Designing a minibinder against adenylate kinase

The surface our binder covers is a mixed one: a helical patch of leucine, valine and cysteine bordered by charged side chains, and beside it a more polar region rich in arginine. It belongs to an adenylate kinase from the Parcubacteria group, and the binder is a helical protein of 72 residues.

The target sequence: MFRIILLGPQGSGKGTQAELLSKKFHIPNLSMGQLLREEVAEKTVLGEQIEEILCKGDLVPETVTTQVLKKRLSQPDTQDGWIIDGFPRMMAQYETFTFGHPTHVIVLDIPRKETIQRLYGRLTCDRCGMIGNVYQGTIVGDTCPKCGGVFTKRDDDKPEAIDRRLEVYTTQTKPVIEAYRSEGIVIEINGTGSIEEVFERILDTLSL

The starting binder: MRDFISEEKFEELIDYFLEEFHDYALNNGYSDPEFTRKELEHFAKRFVEYADDYDDAKDKFEAFLNFLMLDQ

In silico complex, binder last:
């Protein structure tokens, strides 16, 4: 039985790896962002609470976020294992996560420079608008295969927001990793390389 | 619709946040579900209702987007 928490900075590819593990082991992938989006989109009681709080410019209480996950983990399809992506992200969430115990905490490690490259990875064809991605091998100046235009970086991508997100990870999420490390269930994976290479490293560590 | 936002500016706001959701998902390997355009219109109307002006509406919508992209 696998009960996996995936952690890593934004841009580390944790969502991609979570989806691959979900397919491999036939266990649900519980992306915290996706669960929050579903609650809001489906206009559930929790979703209406989140929307109302945010419309008023208020901060969403951590207890509301935790209730969304708790509701999901009560479903029958999670009883034989699960993957959680994006929770816990801070000690407050770690302390409230009493309704599930992970068997493994997988931490995707990538250098800060590579994380920035991945987050800045969107390129757009200047003629037809086709999307390219530096992480998938597209380079600024490449010829668009659809129309022959040129891939460029959009002006509205902001490096300061990326820096802030990485700082949040360093200050808020790394203490959670250390708490799980003291429990002896942390596995650190080199997150560099192709999607397939990272996935094979994860499987090797899980003795599969 | 509130009088500080034109229908054209409202549509631009929605287009901007559709692309922001797509970019976030692509860069992090997330896929479904994404909000439909109709769902984003609903949210934008709610934020415009509570906002003092266009910049405040945009700020509230950006905070909402950031929360749902799990930058909390």
């Amino acid at each position: 039985m696998f009960r996996i928490i995936l952690l890593g900075p934004q841009g580390s590819g944790k969502g991609t790896q979570a989806e691959l593990l979900s397919k491999k082991f036939h266990i649900p992938n519980l992306s915290m962002g996706q669960l929050l989006r579903e609650e809001v989109a489906e206009k559930t009681v929790l979703g209406e609470q989140i929307e109302e709080i945010l419309c008023k410019g208020d901060l969403v209480p951590e207890t509301v976020t935790t209730q969304v996950l708790k509701k999901r983990l009560s479903q029958p399809d999670t009883q034989d294992g699960w993957i959680i992506d994006g929770f816990p992200r801070m000690m407050a969430q770690y302390e409230t996560f009493t309704f599930g115990h992970p068997t493994h905490v997988i931490v995707l490690d990538i250098p800060r420079k590579e994380t920035i490259q991945r987050l800045y990875g969107r390129l757009t064809c200047d003629r037809c608008g086709m999307i390219g991605n530096v992480y998938q091998g597209t380079i600024v100046g490449d010829t668009c295969p659809k129309c022959g235009g040129v891939f460029t970086k959009r002006d509205d991508d902001k490096p300061e927001a990326i820096d802030r997100r990485l700082e949040v990870y360093t200050t808020q999420t790394k203490p959670v990793i250390e708490a799980y490390r003291s429990e002896g269930i942390v596995i650190e994976i080199n997150g560099t390389g192709s999607i397939e290479e990272v996935f094979e490293r994860i499987l090797d560590t899980l003795s599969l | 619709m509130r009088d500080f936002i034109s229908e054209e500016k409202f549509e631009e706001l929605i287009d901007y946040f559709l692309e922001e959701f797509h970019d976030y998902a692509l860069n992090n390997g997330y896929s479904d579900p994404e909000f439909t355009r109709k769902e984003l219109e609903h949210f934008a109307k709610r934020f415009v209702e509570y906002a003092d002006d266009y910049d405040d509406a945009k700020d509230k919508f950006e905070a909402f987007l950031n929360f749902l992209m799990l930058d909390q």

Every structure and outcome here is computed, and none is measured at the bench. Each round makes one mutation in the binder and compares the result with the reference, the best design up to that point.

1. Would you expect the F35L variant to keep, gain or lose binding? It is predicted to lose binding. F35, in the loop after the binder's first helix, rests against the target's R37, V40 and A41. With leucine there, the complex cannot be modelled reliably. Leucine is still hydrophobic, so the ring's breadth may be what counts, and we keep the starting design.

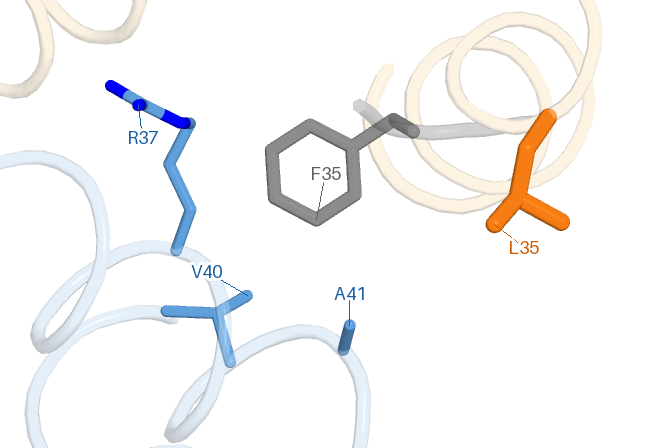
F35L laid onto the earlier pose near the target's R37, V40 and A41, with the old side chain gray, the new one orange and target residues blue. Each close-up shows one of several predicted models, with close polar atoms joined by dashes; the discussion ignores those that don't recur across predictions.

2. True or false: Y50N makes the binder weaker? False; predicted binding hardly shifts. Y50, on the second helix, lies against the target's C55 and K56, while the smaller asparagine only grazes C55. Those ring contacts seem to contribute little, but nothing is gained either, so tyrosine stays.

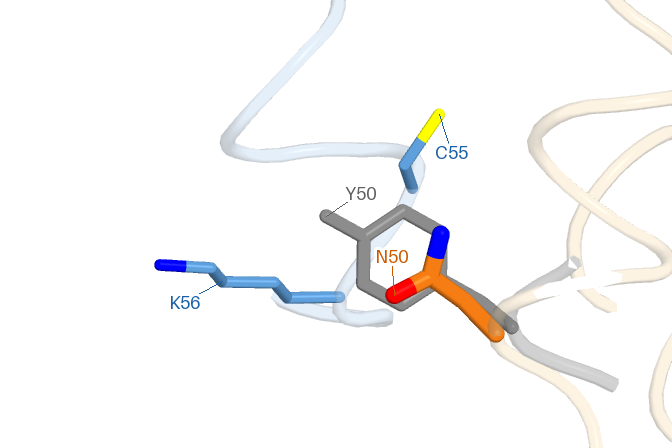
Y50N with the target's C55 and K56.

3. What is the expected affinity change for F35Q? A decrease. Polar glutamine replaces the ring that meets the target's R37, V40 and A41, and again no trustworthy pose emerges. Since a greasy and a polar substitute both fall short, this loop seems to need the ring at this stage, and F35 is retained.

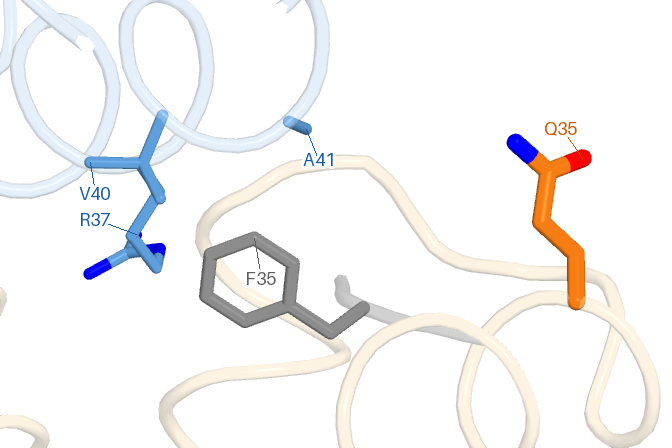
F35Q laid onto the earlier pose near the target's R37, V40 and A41.

4. Is N28Y likely to keep, gain or lose binding? The prediction is a loss. N28, at the end of the first helix, hydrogen-bonds to the backbone of the target's G11. Tyrosine may be too bulky for so close an approach, although the variant's placement is too uncertain to show it. We keep asparagine.

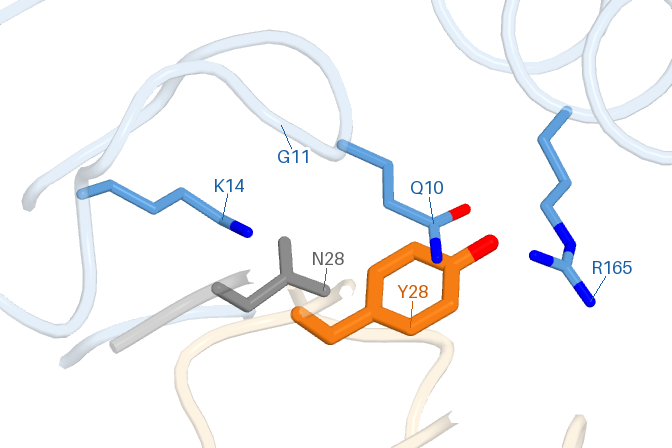
N28Y laid onto the earlier pose near the target's Q10, G11, K14 and R165.

5. True or false: M69Y weakens binding? False, the predicted binding is stronger. M69, on the third helix, only brushes the target's R37, whereas tyrosine settles against it. An aromatic ring offers a broad face to an arginine side chain, which plausibly outweighs the binder's Y30 losing its contact with the target's G15 and its hydrogen bond to D85. This variant becomes the reference.

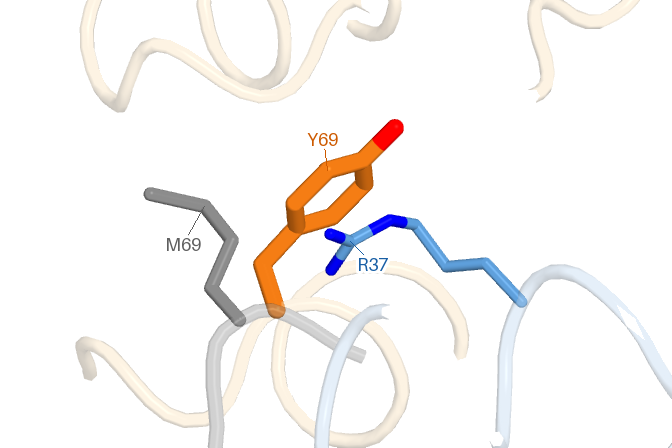
M69Y with the target's R37.

6. What should F64L do to affinity? The modelled affinity falls. F64, on the third helix, spans the target's V40 and L54, but leucine reaches only L54. The binder shifts, its F35 leaving the target's A41 and its Y50 leaving K56. Leucine probably covers too little of this surface, and the reference stands.

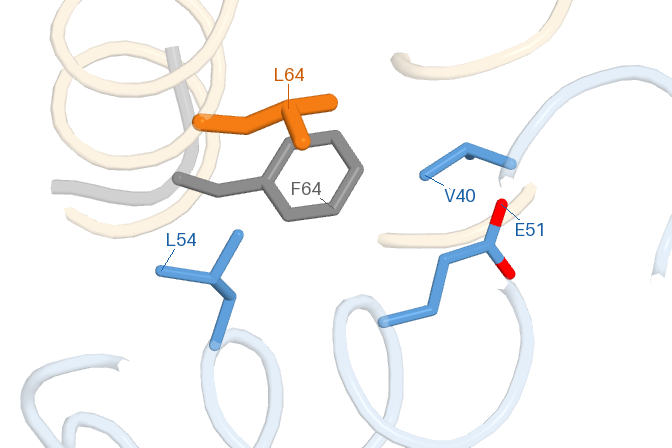
F64L with the target's V40, E51 and L54.

7. Do we expect L68K to keep, gain or lose binding? We expect a large loss. L68, also on the third helix, nestles against the target's L36 and R37, and its backbone hydrogen-bonds to R37. The lysine variant has no dependable pose. A positive charge between a leucine and an arginine would plausibly be both poorly solvated and repelled, so L68 stays.

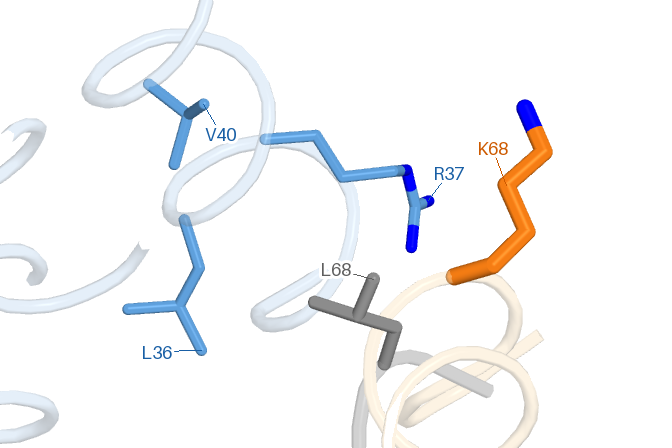
L68K with the target's L36, R37 and V40.

8. True or false: F47I makes a weaker binder? False, it is predicted to be much stronger. Both side chains touch the target's C55 from the second helix, so the visible difference lies elsewhere. The pose shifts, bringing the binder's Y30 against the target's R165, K60 against K56 and F64 against E51, while its F35 leaves A41 and F67 leaves I50. The smaller isoleucine perhaps lets the helices seat better. The new reference carries both M69Y and F47I.

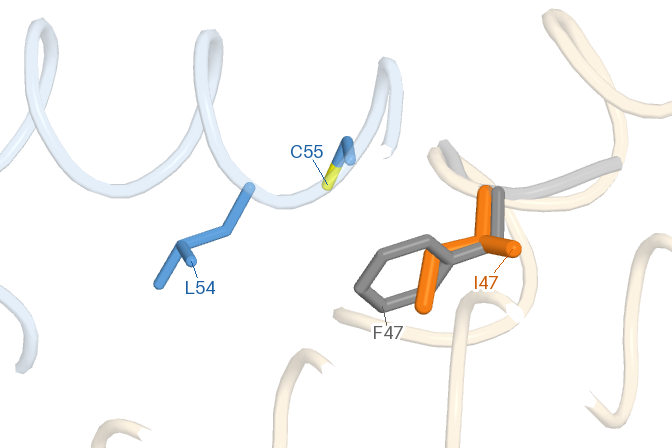
F47I with the target's L54 and C55.

9. What affinity change is expected from D71Q? A large decrease. D71, in the binder's tail, just reaches the target's R89, and glutamine instead leans on M32 and L36. The binder moves, so that its F35 meets the target's R37, but N27 parts from R154 and Y30 from R165. Removing a negative charge near arginine may also cost something, and we keep D71.

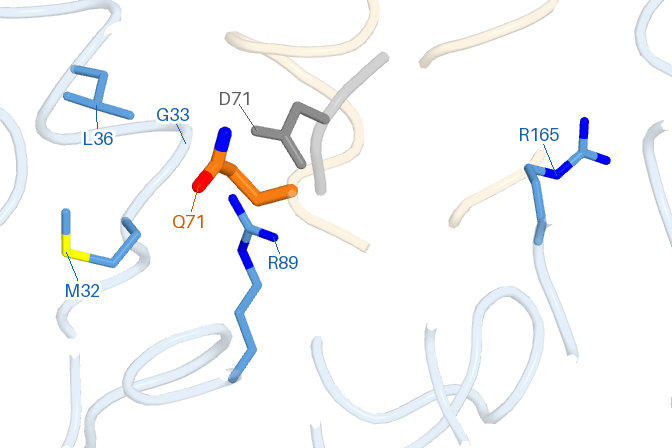
D71Q with the target's M32, G33, L36, R89 and R165.

10. Will Q72Y keep, gain or lose binding? It is predicted to lose binding. The terminal Q72 sits against the target's G33, while tyrosine reaches M32, L36, T65 and R89 and hydrogen-bonds to Q93. The binder's F35 also regains the target's V40 and A41, though N27 loses R154. These largely richer contacts do not explain the decline, and the mutation is dropped.

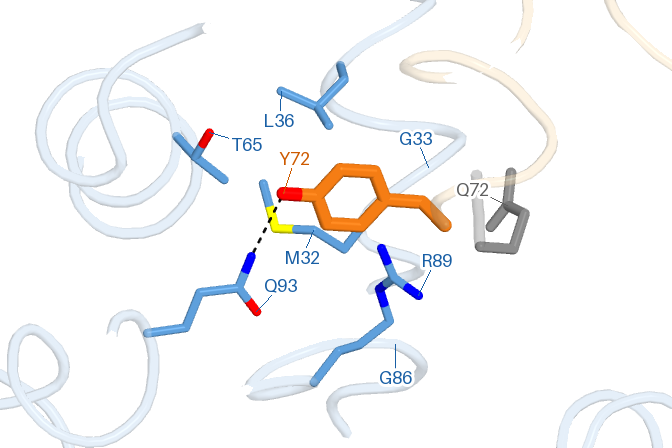
Q72Y with the target's M32, G33, L36, T65, G86, R89 and Q93.

11. True or false: L26F weakens the binder? True, according to the prediction. L26, on the first helix, skims the target's R122 and G129, and phenylalanine finds no lasting partner. In the altered pose, the binder's F35 meets the target's V40 and A41, but N27 and Y30 lose R154 and R165. The ring seems to disturb the seating without adding a contact of its own, so leucine remains.

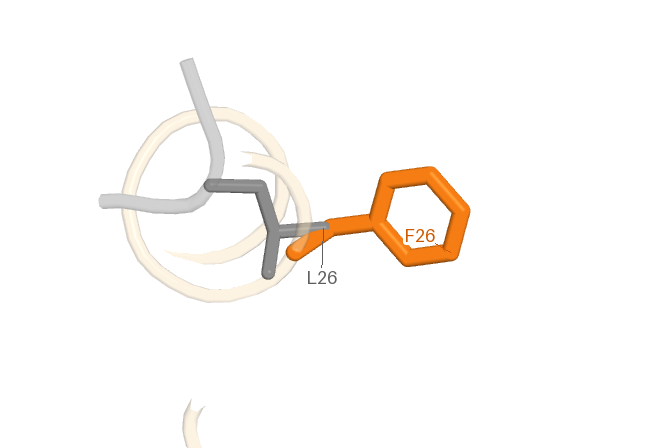
L26F with the old binder laid onto the new pose and no target residue close enough to draw.

12. How is affinity expected to change with F67R? It drops sharply. F67, on the third helix, fits among the target's L36, L54 and V60. Arginine keeps L36 and L54 but brings its charge close to R89, a likely source of repulsion. The displaced binder gains hydrogen bonds from its tail to the target's G33 and R89, yet its N27, Y30 and F64 lose the target's R154, R165 and E51, respectively. We retain F67.

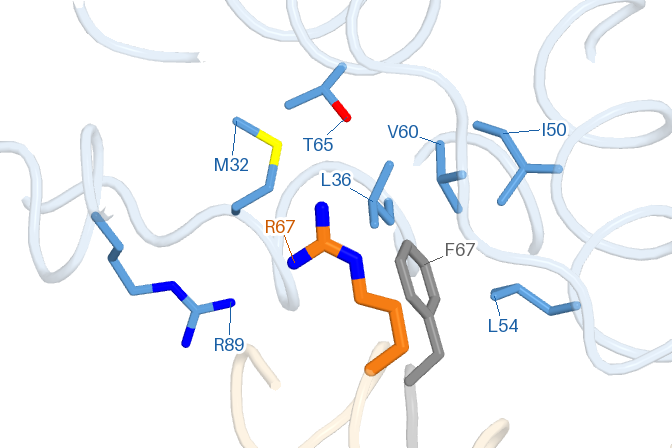
F67R with the target's M32, L36, I50, L54, V60, T65 and R89.

13. Is F64P expected to keep, gain or lose binding? The model predicts a heavy loss. In the present reference, F64 covers the target's E51, L54 and C55, and proline holds only L54. Proline also lacks the backbone hydrogen that a helix needs, so it may strain the third helix. New contacts from the binder's H42 to the target's E51 and from F67 to I50 do not compensate, and F64 stays.

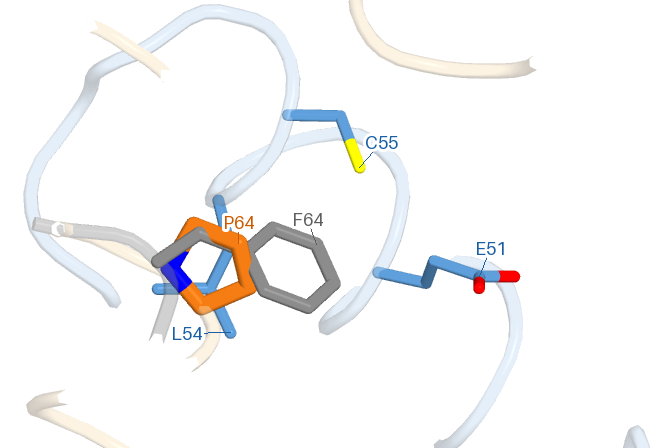
F64P with the target's E51, L54 and C55.

14. True or false: L70Y makes binding weaker? True, and by a wide predicted margin. L70, at the end of the third helix, has no persistent target contact, while tyrosine reaches the target's R165. As the pose changes, the binder's Y30 loses that same arginine and N27 loses R154, although F35 returns to R37, V40 and A41. The new ring may be competing with Y30, and we do not adopt it.

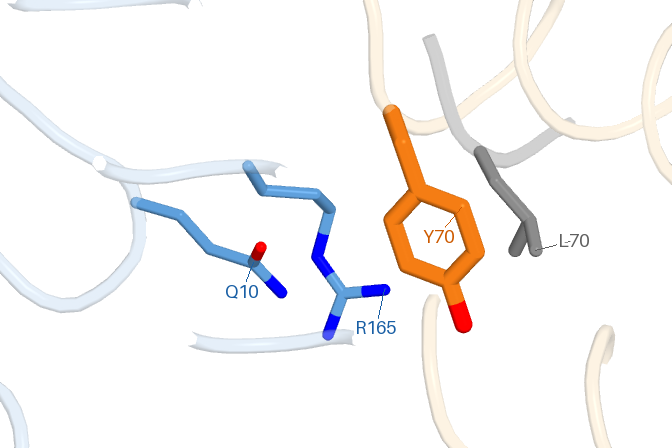
L70Y with the target's Q10 and R165.

15. What is the expected affinity change for F64M? None to speak of. Methionine gives up the target's E51 but holds L54 and C55, even as the binder's N27 loses R154 and L68 loses L36 and V40. Its long, flexible chain apparently covers enough, where leucine and proline held only L54, though leucine was tried on an earlier reference. With no gain, we keep phenylalanine.

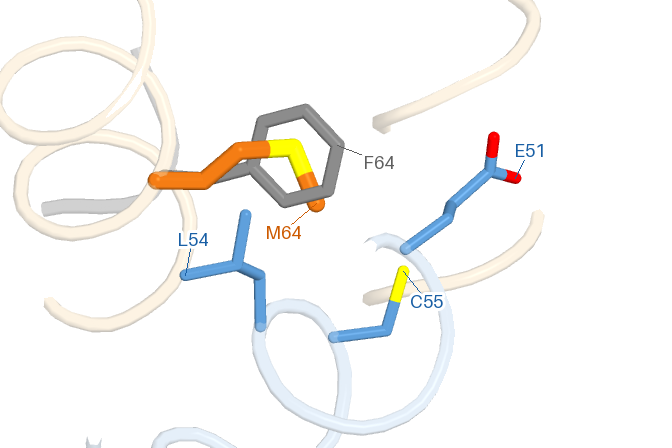
F64M with the target's E51, L54 and C55.

16. Should N28V keep, gain or lose binding? It is computed to lose binding. The backbone of N28 now hydrogen-bonds to the target's Q10, which valine scarcely reaches. The binder shifts, taking its N27 and Y30 away from the target's R154 and R165. Branched valine, like bulky tyrosine, may suit this helix end less well than asparagine, so the reference is unchanged.

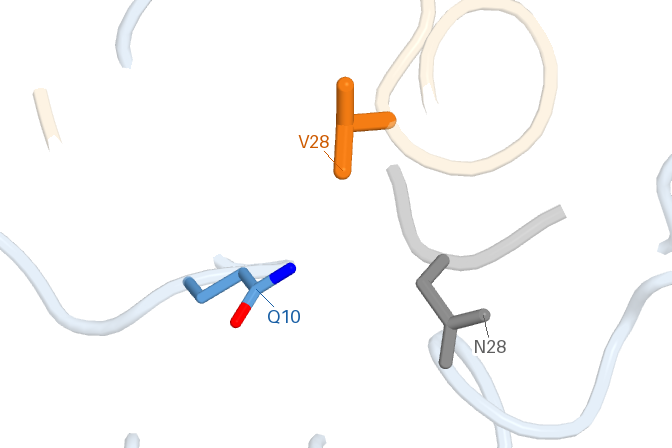
N28V near the target's Q10, with the old binder laid onto the new pose.

17. True or false: G29R gives a weaker binder? True, the predicted binding declines. G29, in the loop after the first helix, lightly touches the target's Q10, L119 and R122, while arginine makes no stable contact. The pose moves, again separating the binder's N27 and Y30 from the target's R154 and R165. Glycine may permit a turn that arginine resists, and we leave it in place.

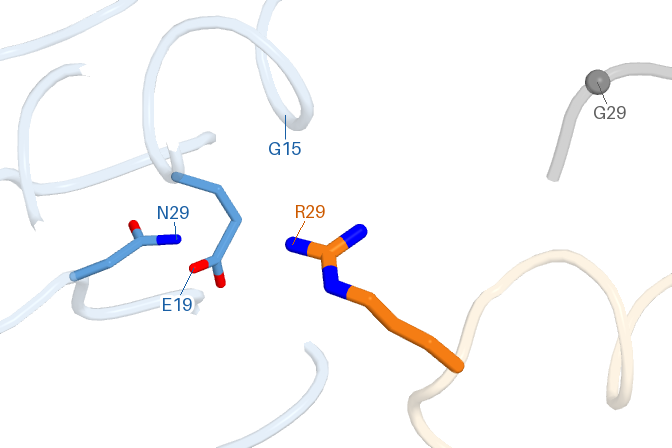
G29R near the target's G15, E19 and N29, with the old binder laid onto the new pose.

The best design is therefore the one from round 8, carrying F47I and M69Y. It is predicted to bind far better than the starting binder, and its interface is modelled with confidence.

Its sequence: MRDFISEEKFEELIDYFLEEFHDYALNNGYSDPEFTRKELEHFAKRIVEYADDYDDAKDKFEAFLNFLYLDQ

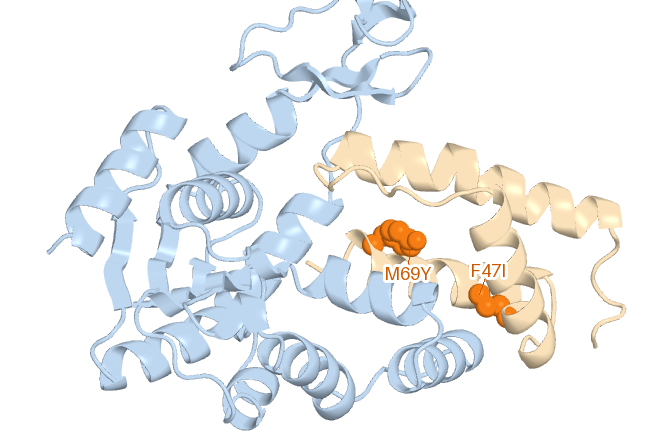
The final complex, with the target pale blue, the binder pale orange and the side chains that differ from the start as orange spheres.

What does this target want? The predictions favor a hydrophobic face on the binder's third helix, covering the target's L36, V40, L54, C55 and V60. That means phenylalanine or methionine at binder position 64, phenylalanine at 67 and leucine at 68, with tyrosine at 69 against the target's R37. On the second helix they favor isoleucine over phenylalanine at 47, while 50 tolerates a smaller polar residue. The binder's H42, F43 and R46 meet the target's E51 through a hydrogen bond, close packing and a salt bridge, but these positions are untested.

On the polar side, the predictions favor keeping the binder's N28 and G29, in the stretch that sets its N27 and Y30 against the target's R154 and R165. They also favor D71 in the tail and, at least in the starting pose, the ring at 35. They disfavor positive charge at 67 or 68, leucine or proline at 64, and aromatic rings at 26, 28, 70 or 72, even where a ring adds contacts.